A nanobody against a Peptidase M23 domain, round by round

The target is a Peptidase M23 domain-containing protein from Phenylobacterium sp.; the sequence used may be one domain of it. Enzymes of this family are best known for cutting bacterial cell-wall peptidoglycan.

Target sequence: MSSFGPKGTGQRNDGVNIRARSGETVRASAAGDVVYAGDQVPGFGNLVLIKHADGWVTAYGHLARIDVKMQDKITQGQQIGQAGATGEVGEPQLHFEVRFAPTPQDRARPIDPMLVLPQ

The binder is a single-domain antibody (VHH) of 117 residues. Residues are numbered sequentially along each chain, not by an antibody scheme.

Starting design: QVQLVESGGGLVQSGDSLRLSCTASGRALRSLDVGWYRQAPGKRRELVADIELGGSTIYADSVKGRFTISRDNTKDTVYLQMNSLKPEDTAVYYCNAFSFSSGADYWGKGTQVTVSS

Predicted starting complex, target first:
């Protein structure tokens, strides 16, 4: 598991990297709307972004397969894809981010997911 | 690592239209959230319009219905179409990009828009 923050190479990890088996089911952490599903963000591979209530956004990167489309409405725990090694990682894993926008006009900024993950 | 160049500003009369352009280099625009901010003399910089990675748009209340943000990823360019300009729109307009992957903001140098009554 790779932690949030600086990597020591001048780069940052804006989330956590969770070891996974390739093809392992990835599920939405909460209900929301899919606002991005694609592979155009460098370093993330296959990526899903879900916008939740009250300015929250979650990101699910390095997926082997995306099972949702932009504008889909998502329920908590719904399958959104499968874990993989896309986006220049060496081993199967999930890159997970939590972001928060205090107002609708703010950009959602990453926070340490470990501050909000269940024990 | 991202450079932003604004263009299209100038002096116009009330009621006129202008189109601002912001061209990105260093990173593909499709990987960025991009927006326009403005700052009038003696005021704080404020959001004008934003276009997110997936295409969602946000507008300040003061410009809704008059301004339209759009993106052309093939040209790495974001546009702000400004219609029905008012003297109150006079400001320096800044292009801003936010890198989802690095968490960093990038700013252009700005372009002056002046609307005479």
């Amino acid at each position: 598991m790779s932690s949030f923050g600086p990597k020591g190479t001048g780069q940052r990890n804006d989330g956590v990297n969770i070891r996974a088996r390739s093809g392992e089911t990835v599920r939405a952490s909460a209900a929301g709307d899919v606002v991005y599903a694609g592979d155009q963000v460098p370093g993330f591979g296959n990526l899903v972004l879900i916008k939740h209530a009250d300015g929250w956004v979650t990101a699910y990167g390095h997926l082997a397969r995306i099972d949702v489309k932009m504008q889909d409405k998502i329920t908590q725990g719904q399958q959104i894809g499968q874990a993989g090694a896309t986006g220049e990682v060496g081993e199967p894993q999930l890159h997970f981010e939590v972001r928060f926008a205090p107002t609708p006009q703010d950009r959602a900024r990453p926070i340490d997911p470990m501050l909000v993950l269940p024990q | 690592q991202v450079q932003l160049v604004e263009s299209g500003g100038g002096l116009v009369q009330s009621g006129d239209s202008l189109r601002l352009s912001c061209t990105a280099s260093g990173r593909a625009l499709r990987s960025l959230d991009v927006g326009w901010y403005r700052q009038a003399p003696g005021k704080r910089r404020e959001l004008v319009a934003d276009i997110e990675l997936g295409g969602s748009t946000i507008y300040a209340d003061s410009v809704k219905g008059r301004f339209t943000i759009s993106r052309d990823n093939t040209k790495d360019t974001v546009y702000l179409q400004m219609n029905s300009l008012k003297p109150e729109d006079t400001a320096v307009y800044y292009c801003n990009a936010f890198s989802f992957s690095s968490g960093a903001d990038y700013w252009g140098k700005g372009t002056q828009v002046t609307v005479s009554s």

Every structure and every verdict on binding here is computed; nothing has been measured.

In its modelled pose, the starting design reaches the target with all three CDR loops. In CDR3, binder Phe100 packs against target Val41, Phe44, Leu49, Ala59 and Arg99, and its backbone hydrogen-bonds to Arg99. Nearby, binder Phe98 lies on target Arg107 and Arg109, Asn96 hydrogen-bonds to Arg107, Asp105 forms a salt bridge with Arg109, and Ser101 touches Phe44. In CDR2, Asp50 pairs with target Arg107, Leu53 packs on Tyr36 and Val41, and Ile58 packs on Gln105, as does framework Leu47. In CDR1, Arg30 hydrogen-bonds to target Gln40 and Ser31 rests on Pro42. The target therefore offers a greasy patch bordered by arginines. Each round below is compared with the baseline, meaning the best design so far.

1. Round 1 combines L29I in CDR1 with G103N in CDR3. In simulations of the complex, this variant is predicted to bind far more favorably than the baseline, and both mutations are carried forward. Residue 29 has no steady target contact before or after. Gly103 only grazes target Asp14, whereas Asn103 hydrogen-bonds to Asp14 and Arg99, adds a backbone hydrogen bond to Arg109 and packs on Pro110. The new polar side chain may well contribute to the gain, though the two mutations are not tested apart.

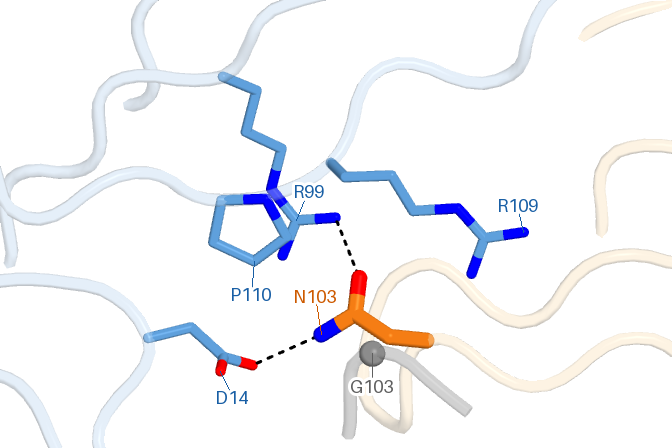
Close-up of G103N with target Asp14, Arg99, Arg109 and Pro110; the old side chain is gray, the new one orange and the target blue. Only one of the repeated predictions is pictured each time, with dashes for its possible hydrogen bonds; a bond that most other predictions lack is treated as absent in the text.

2. Round 2 tries S56V in CDR2 and D105Q in CDR3. Probably, the pair leaves the binder holding the target about as tightly, so the baseline stands. Ser56 has no steady contact, while Val56 packs on target Val35. Asp105 gives up its salt bridge with target Arg109, and Gln105 makes only slight contact with Arg107 and Arg109. A small hydrophobic gain may be offsetting a lost charge pair.

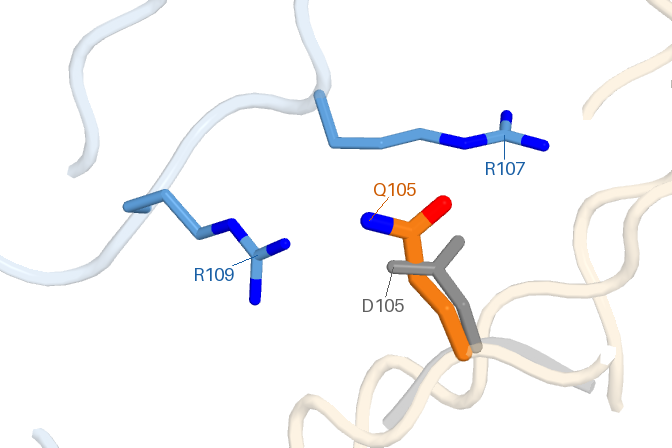
Close-up of D105Q with target Arg107 and Arg109.

3. Round 3 brings together G35Y in CDR1 and S101T and N103Y in CDR3. Benchmarked against the baseline, the variant ranks far lower for predicted binding and is set aside. In the baseline, Gly35 sits lightly against target Arg107, Ser101 packs on Phe44, and Asn103 holds Asp14, Arg99, Arg109 and Pro110. The model finds no dependable pose for the variant, so there are no new contacts to interpret. Tyrosine is much larger than either residue it replaces, and crowding is a plausible cause, but the three changes cannot be separated.

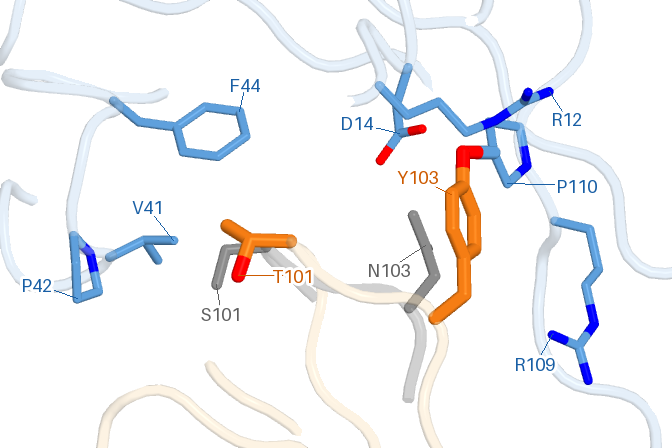
Close-up of N103Y and S101T with target residues including Asp14, Pro42, Phe44, Arg109 and Pro110.

4. Round 4 changes two CDR3 residues, F98L and S101I. Assessed together, they make the binder underperform the baseline by a wide margin in the predictions, and neither is kept. Phe98 normally packs on target Arg107 and Arg109, and Ser101 on Phe44. With both replaced, the predicted complex is too uncertain to read. Leucine lacks the flat aromatic ring that can lie against arginine, which may matter at 98, while isoleucine puts a bulkier, greasier group at 101. Which change does the harm is unresolved.

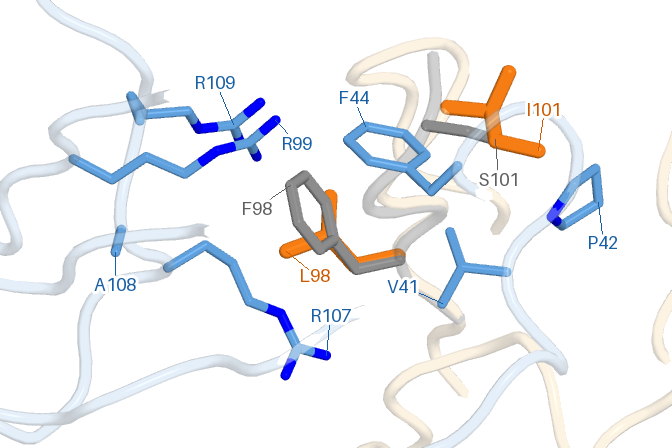
Close-up of S101I and F98L, laid onto the earlier design's pose, with target residues including Phe44, Arg107 and Arg109.

5. Round 5 pairs D50G in CDR2 with N96R in CDR3. This form of the binder is predicted to grip the target less tightly, and the baseline is unchanged. Asp50 loses its salt bridge with target Arg107, since Gly50 makes no steady contact. Asn96 loses its hydrogen bond to the same arginine, and Arg96 brings a like charge close to Arg107 and Arg109. The likely problem is electrostatic: a negative charge leaves and a positive one arrives beside two arginines.

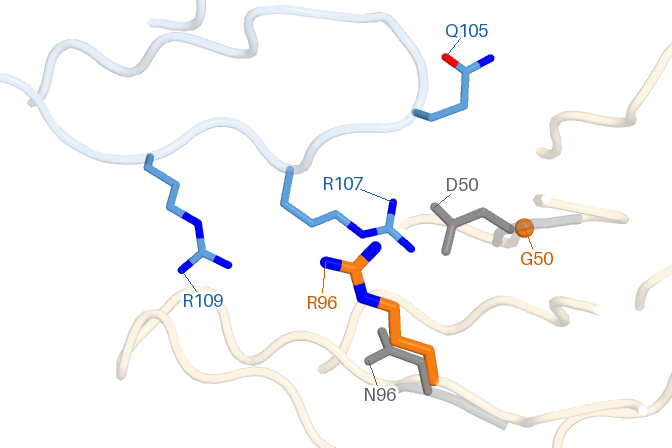
Close-up of N96R and D50G with target Gln105, Arg107 and Arg109.

6. Round 6 tests D50Y and S56G, both in CDR2. In simulations of the complex, the variant is predicted to bind about as favorably as the baseline, which stays in place. Tyr50 packs on target Arg107 where Asp50 formed a salt bridge, and binder Glu52 now pairs with that arginine instead. Asn96 loses its hydrogen bond to Arg107, and residue 56 has no steady contact either way. The negative charge supplied by Glu52 may be what makes the loss of Asp50 bearable.

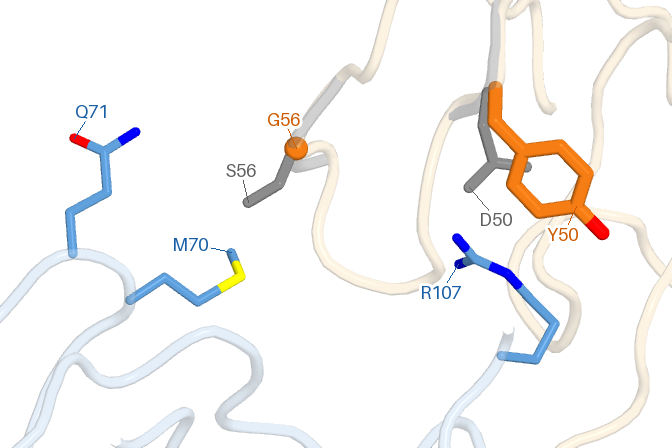
Close-up of D50Y and S56G with target Met70, Gln71 and Arg107.

7. Round 7 moves to D50Q and G54S, again in CDR2. Probably, these mutations leave the binder holding the target less tightly, so they are dropped. Gln50 keeps a hydrogen bond to target Arg107 but not the salt bridge. Ser54 packs on Val35, where Gly54 only skims Val35, Tyr36 and Met70. Elsewhere, Arg30 stops packing on target Gln40, and Leu53 loses its packing on Tyr36 and Val41. A neutral side chain is probably a weaker partner for Arg107, though G54S may contribute to the loss.

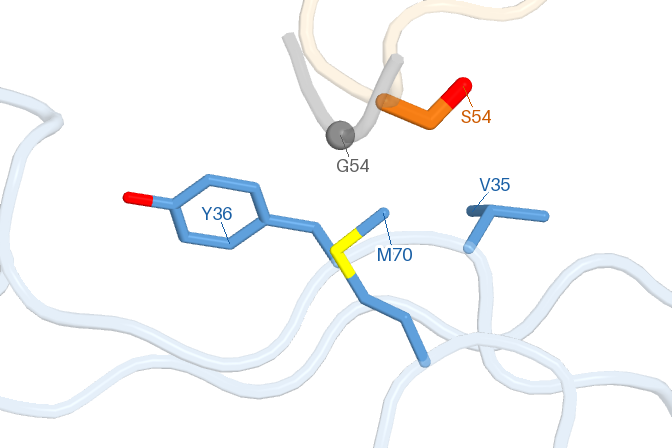
Close-up of G54S with target Val35, Tyr36 and Met70.

8. Round 8 joins D33Y in CDR1 to G54S in CDR2. Benchmarked against the baseline, the variant ranks far lower for predicted binding, and the baseline holds. Tyr33 packs on target Arg107, which Asp33 scarcely reaches, and Asp105 gains a salt bridge with the same arginine. Ser54 stays only lightly placed near Val35 and Met70, and Leu53 loses its packing on Val41. That one loss seems too small for so large a drop, so the contacts do not fully explain the result.

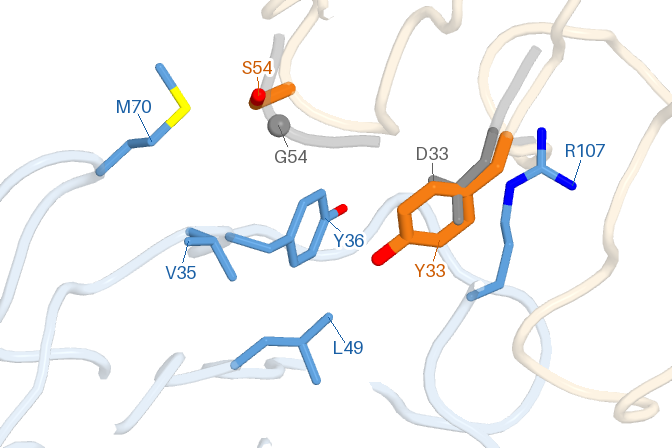
Close-up of G54S and D33Y with target Val35, Tyr36, Leu49, Met70 and Arg107.

9. Round 9 tests F100Y and N103D in CDR3. Assessed together, they give a binder that performs much like the baseline in the predictions, and they are not adopted. Tyr100 still packs on target Phe44, Leu49 and Arg99 and keeps the backbone hydrogen bond to Arg99, but no longer packs on Val41. Asp103 forms salt bridges with Arg99 and Arg109 while sitting near the like-charged Asp14. Ser101 exchanges its packing on Phe44 for a hydrogen bond to the backbone of Pro42, and Asp105 pairs with Arg107. Attraction to the arginines and repulsion from Asp14 may roughly cancel.

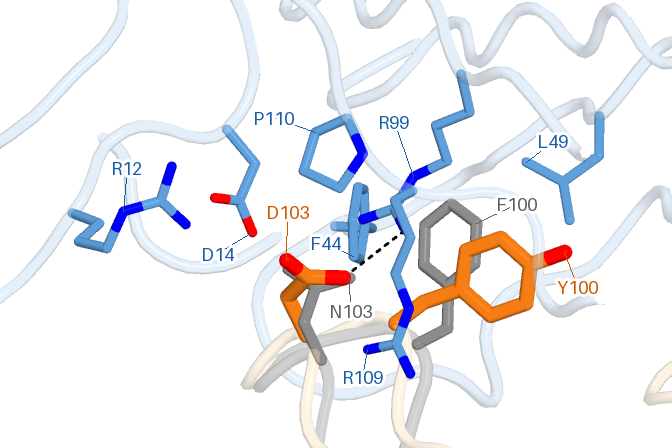
Close-up of F100Y and N103D with target residues including Asp14, Phe44, Leu49, Arg99 and Arg109.

10. Round 10 combines V34M in CDR1 with N103S and D105F in CDR3. This form of the binder is predicted to grip the target far less tightly, and it is rejected. Residue 34 lightly touches target Arg107 in both versions. Ser103 keeps the hydrogen bond to Asp14 and the packing on Pro110, but loses the hydrogen bonds to Arg99 and Arg109. Phe105 packs on Arg107 and Arg109 in place of Asp105's salt bridge with Arg109. The thinner polar network around residue 103 is one likely factor, but no single mutation can be blamed.

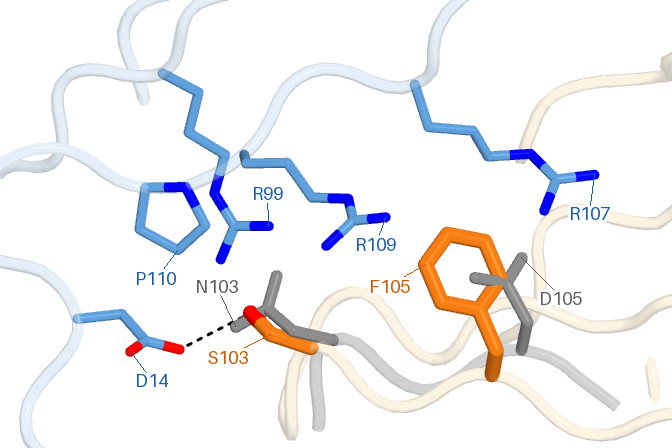
Close-up of N103S and D105F with target Asp14, Arg99, Arg107, Arg109 and Pro110.

11. Round 11 pairs S56N in CDR2 with N96Q in CDR3. In simulations of the complex, the variant is predicted to bind more favorably than the baseline, and both mutations are carried forward. Asn56 comes into light contact with target Val35, Met70 and Gln71, where Ser56 makes none that lasts. Gln96 keeps the hydrogen bond to Arg107 that Asn96 made. Binder Asp33 also gains a salt bridge with Arg107, and this extra opposite charge may help. The share due to each mutation is unknown.

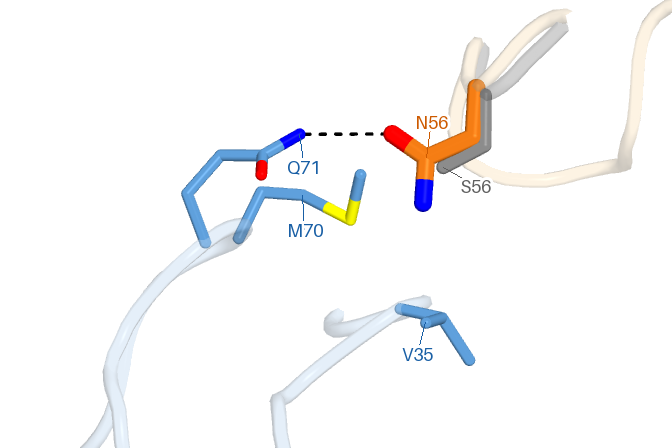
Close-up of S56N with target Val35, Met70 and Gln71.

12. Round 12 tries S31T in CDR1 and D50Q in CDR2. Probably, the pair leaves the binder holding the target less tightly, so the baseline remains. Thr31 packs on target Pro42, a firmer contact than Ser31 makes with Gln40 and Pro42. Gln50 both hydrogen-bonds to and packs on Arg107, but the salt bridge from Asp50 is gone. As in round 7, losing the negative charge is a likely reason, although S31T is not excluded.

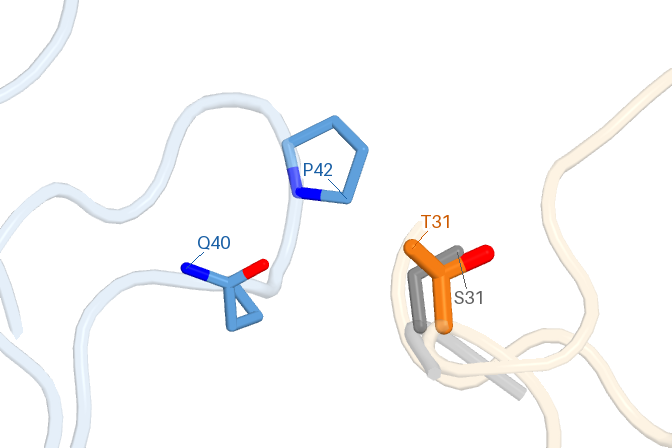
Close-up of S31T with target Gln40 and Pro42.

13. Round 13 changes R30S in CDR1 along with Q96N and F98W in CDR3. Benchmarked against the baseline, the variant ranks about equally for predicted binding, and none of the three is kept. Ser30 retains a hydrogen bond to target Gln40 but loses the packing of the longer arginine. Asn96 hydrogen-bonds to Arg107 just as Gln96 does. Trp98 packs on Arg107 and Arg109, the same pair Phe98 covers. The contacts are largely preserved, which fits the level result.

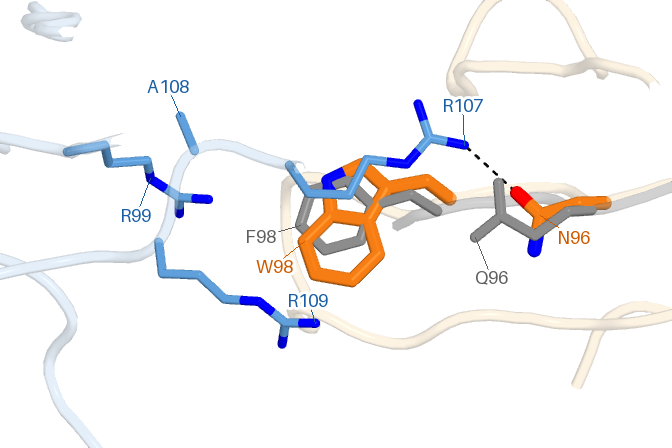
Close-up of F98W and Q96N with target Arg99, Arg107, Ala108 and Arg109.

14. Round 14 combines R30A in CDR1 with E52D and G54V in CDR2. Assessed together, they make the binder underperform the baseline by a wide margin in the predictions, and they are discarded. In the baseline, Arg30 hydrogen-bonds to and packs on target Gln40, Glu52 pairs with Lys51, and Gly54 lightly meets Val35, Tyr36 and Met70. No trustworthy placement emerges for the variant. Valine's added bulk at 54 could be one cause, but the loss of Arg30 could be another.

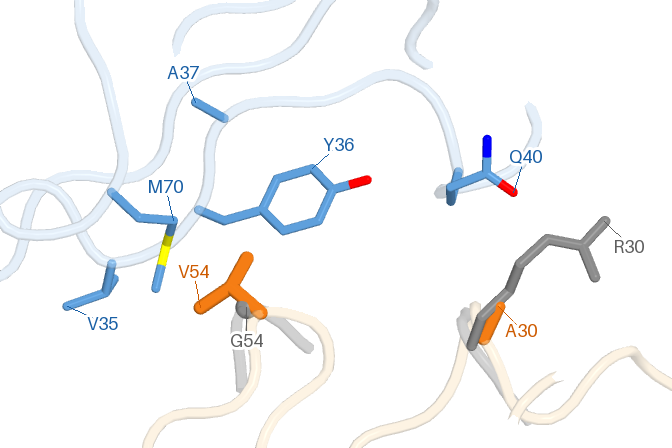
Close-up of G54V and R30A, laid onto the earlier design's pose, with target Val35, Tyr36, Ala37, Gln40 and Met70.

15. Round 15 alters three CDR3 residues, F98W, S99D and F100M. This form of the binder is predicted to grip the target more tightly, and all three mutations are carried forward. Trp98 packs on target Arg107 and Arg109, as Phe98 does. Residue 99 has no steady contact in either version. Met100 covers Phe44, Leu49 and Arg99, keeps the backbone hydrogen bond to Arg99 and adds packing on Val41. Arg27 now packs on Pro42, while Asn103 loses its backbone hydrogen bond to Arg109. Methionine's hydrophobic side chain appears to suit the greasy patch, but the gain belongs to the trio.

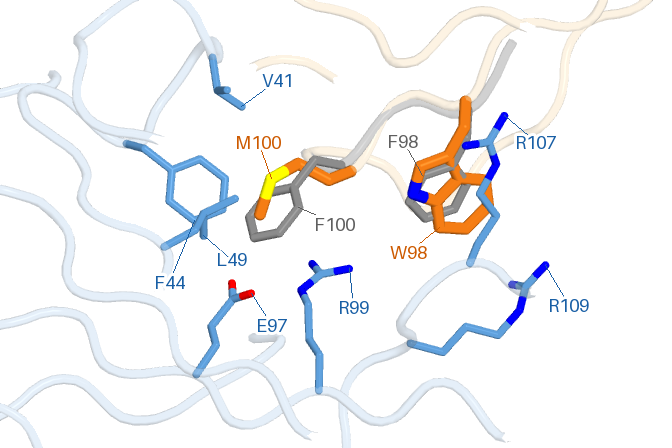
Close-up of F100M and F98W with target residues including Val41, Phe44, Leu49, Arg99, Arg107 and Arg109.

16. Round 16 brings in D50S and G54L in CDR2 and N103K in CDR3. In simulations of the complex, the variant is predicted to bind far less favorably than the baseline, which is retained. Asp50 pairs with target Arg107, Gly54 lies lightly near Val35, Tyr36 and Met70, and Asn103 hydrogen-bonds to Asp14 and Arg99 and packs on Pro110. With all three changed, the model cannot place the binder reliably. Removing a negative charge and adding a positive one near target arginines is probably unfavorable, but leucine at 54 may also contribute.

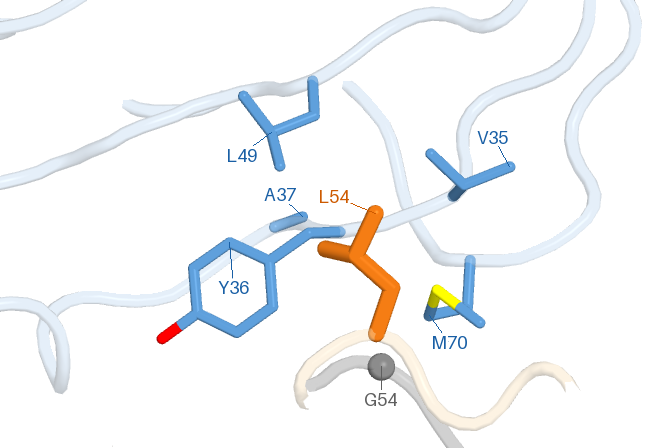
Close-up of G54L, laid onto the earlier design's pose, with target Val35, Tyr36, Ala37, Leu49 and Met70.

17. Round 17 tests G35I in CDR1 with D50Y in CDR2. Probably, the pair leaves the binder holding the target far less tightly, and neither mutation is adopted. Gly35 grazes target Arg107, and Asp50 forms a salt bridge with it. The variant yields no pose firm enough to interpret. Since D50Y is tolerated in round 6, the bulk of isoleucine at 35 is the likelier suspect, though the surrounding sequence has changed since then.

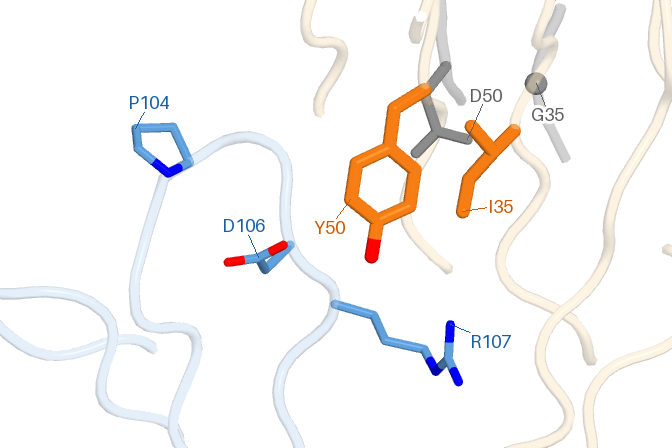
Close-up of D50Y and G35I with target Pro104, Asp106 and Arg107.

18. Round 18 tries E52D in CDR2 and W98F in CDR3. Benchmarked against the baseline, the variant ranks about equally for predicted binding, so the baseline stays. Glu52 has only a slight contact with target Lys51, and Asp52 has no steady one. Phe98 packs on Arg107 and Arg109, just as Trp98 does. Asn56 gains a hydrogen bond to the backbone of Val35, Met100 packs on Leu47, and Asn103 regains its backbone hydrogen bond to Arg109, while Asp33 loses its salt bridge with Arg107. Either aromatic ring seems able to cover the two arginines.

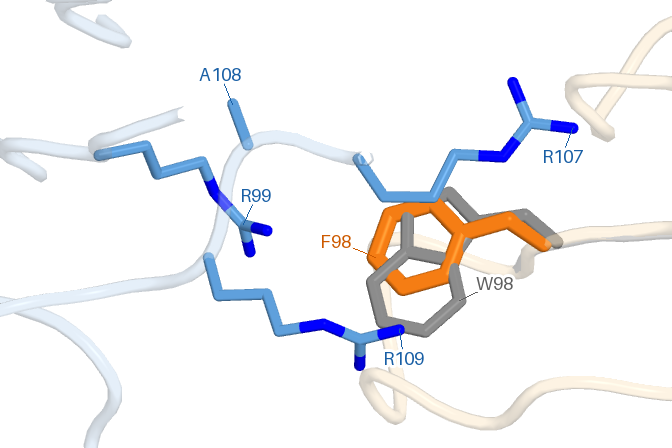
Close-up of W98F with target Arg99, Arg107, Ala108 and Arg109.

19. Round 19 pairs S101V with D105Q, both in CDR3. Assessed together, they make the binder underperform the baseline by a wide margin in the predictions, and they are not kept. Ser101 lies lightly against target Asp14, Val41, Pro42 and Phe44, and Asp105 lightly against Arg109. The variant has no reliable predicted pose. D105Q is tolerated alongside S56V in round 2, so suspicion falls more on valine, which replaces a small polar residue with a bulkier hydrophobic one.

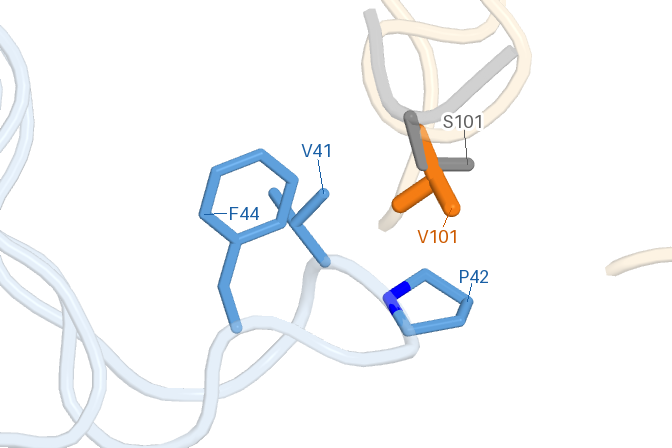
Close-up of S101V, laid onto the earlier design's pose, with target Val41, Pro42 and Phe44.

The best design overall is the one from round 15. It carries L29I, S56N, N96Q, F98W, S99D, F100M and G103N, and is predicted to bind far better than the starting design.

Final design: QVQLVESGGGLVQSGDSLRLSCTASGRAIRSLDVGWYRQAPGKRRELVADIELGGNTIYADSVKGRFTISRDNTKDTVYLQMNSLKPEDTAVYYCQAWDMSSNADYWGKGTQVTVSS

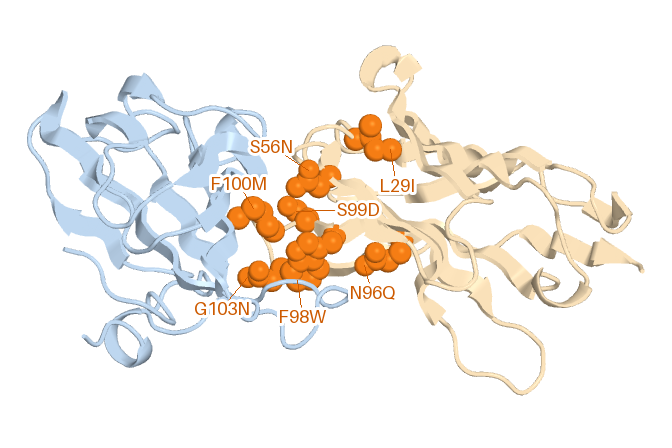
The whole final complex, with the target pale blue, the binder pale orange and the side chains that differ from the start shown as orange spheres.

What this target wants from a binder, as far as the predictions show, is a hydrophobic center with negative and polar groups around it. Position 100 carries the center: Met100 packs on target Val41, Phe44, Leu49 and Arg99, and phenylalanine or tyrosine can also fill the site. Position 98 favors an aromatic side chain over Arg107 and Arg109. Tryptophan and phenylalanine look interchangeable there, while leucine appears only in a variant that fails badly in the predictions.

Around Arg107, the predictions favor negative charge. Asp50 is the safest choice: glycine, glutamine and serine there all come with weaker predicted binding, and tyrosine holds level only once, when Glu52 takes over the salt bridge. Position 96 suits a neutral polar residue, either glutamine or asparagine, and arginine is best avoided. At 103, asparagine reaches both Asp14 and Arg99. Aspartate is tolerated in one pairing, but the variants with serine, lysine or tyrosine, each changed alongside other residues, all fall far behind.

Some positions call for restraint. Every variant that enlarges Gly35, Gly54 or Ser101 is predicted to do worse, usually by a wide margin, so the predictions favor leaving them small. Each of those changes came with others, so the blame remains provisional. Asp105 is less clear, since glutamine there is tolerated in one variant and present in a failure in another. Asn56 is a reasonable choice, but valine and glycine there also sit in variants that hold level. For the next design, the predictions favor keeping the charge at 50, the aromatic at 98 and the asparagine at 103, and testing changes singly where the cause is still tangled.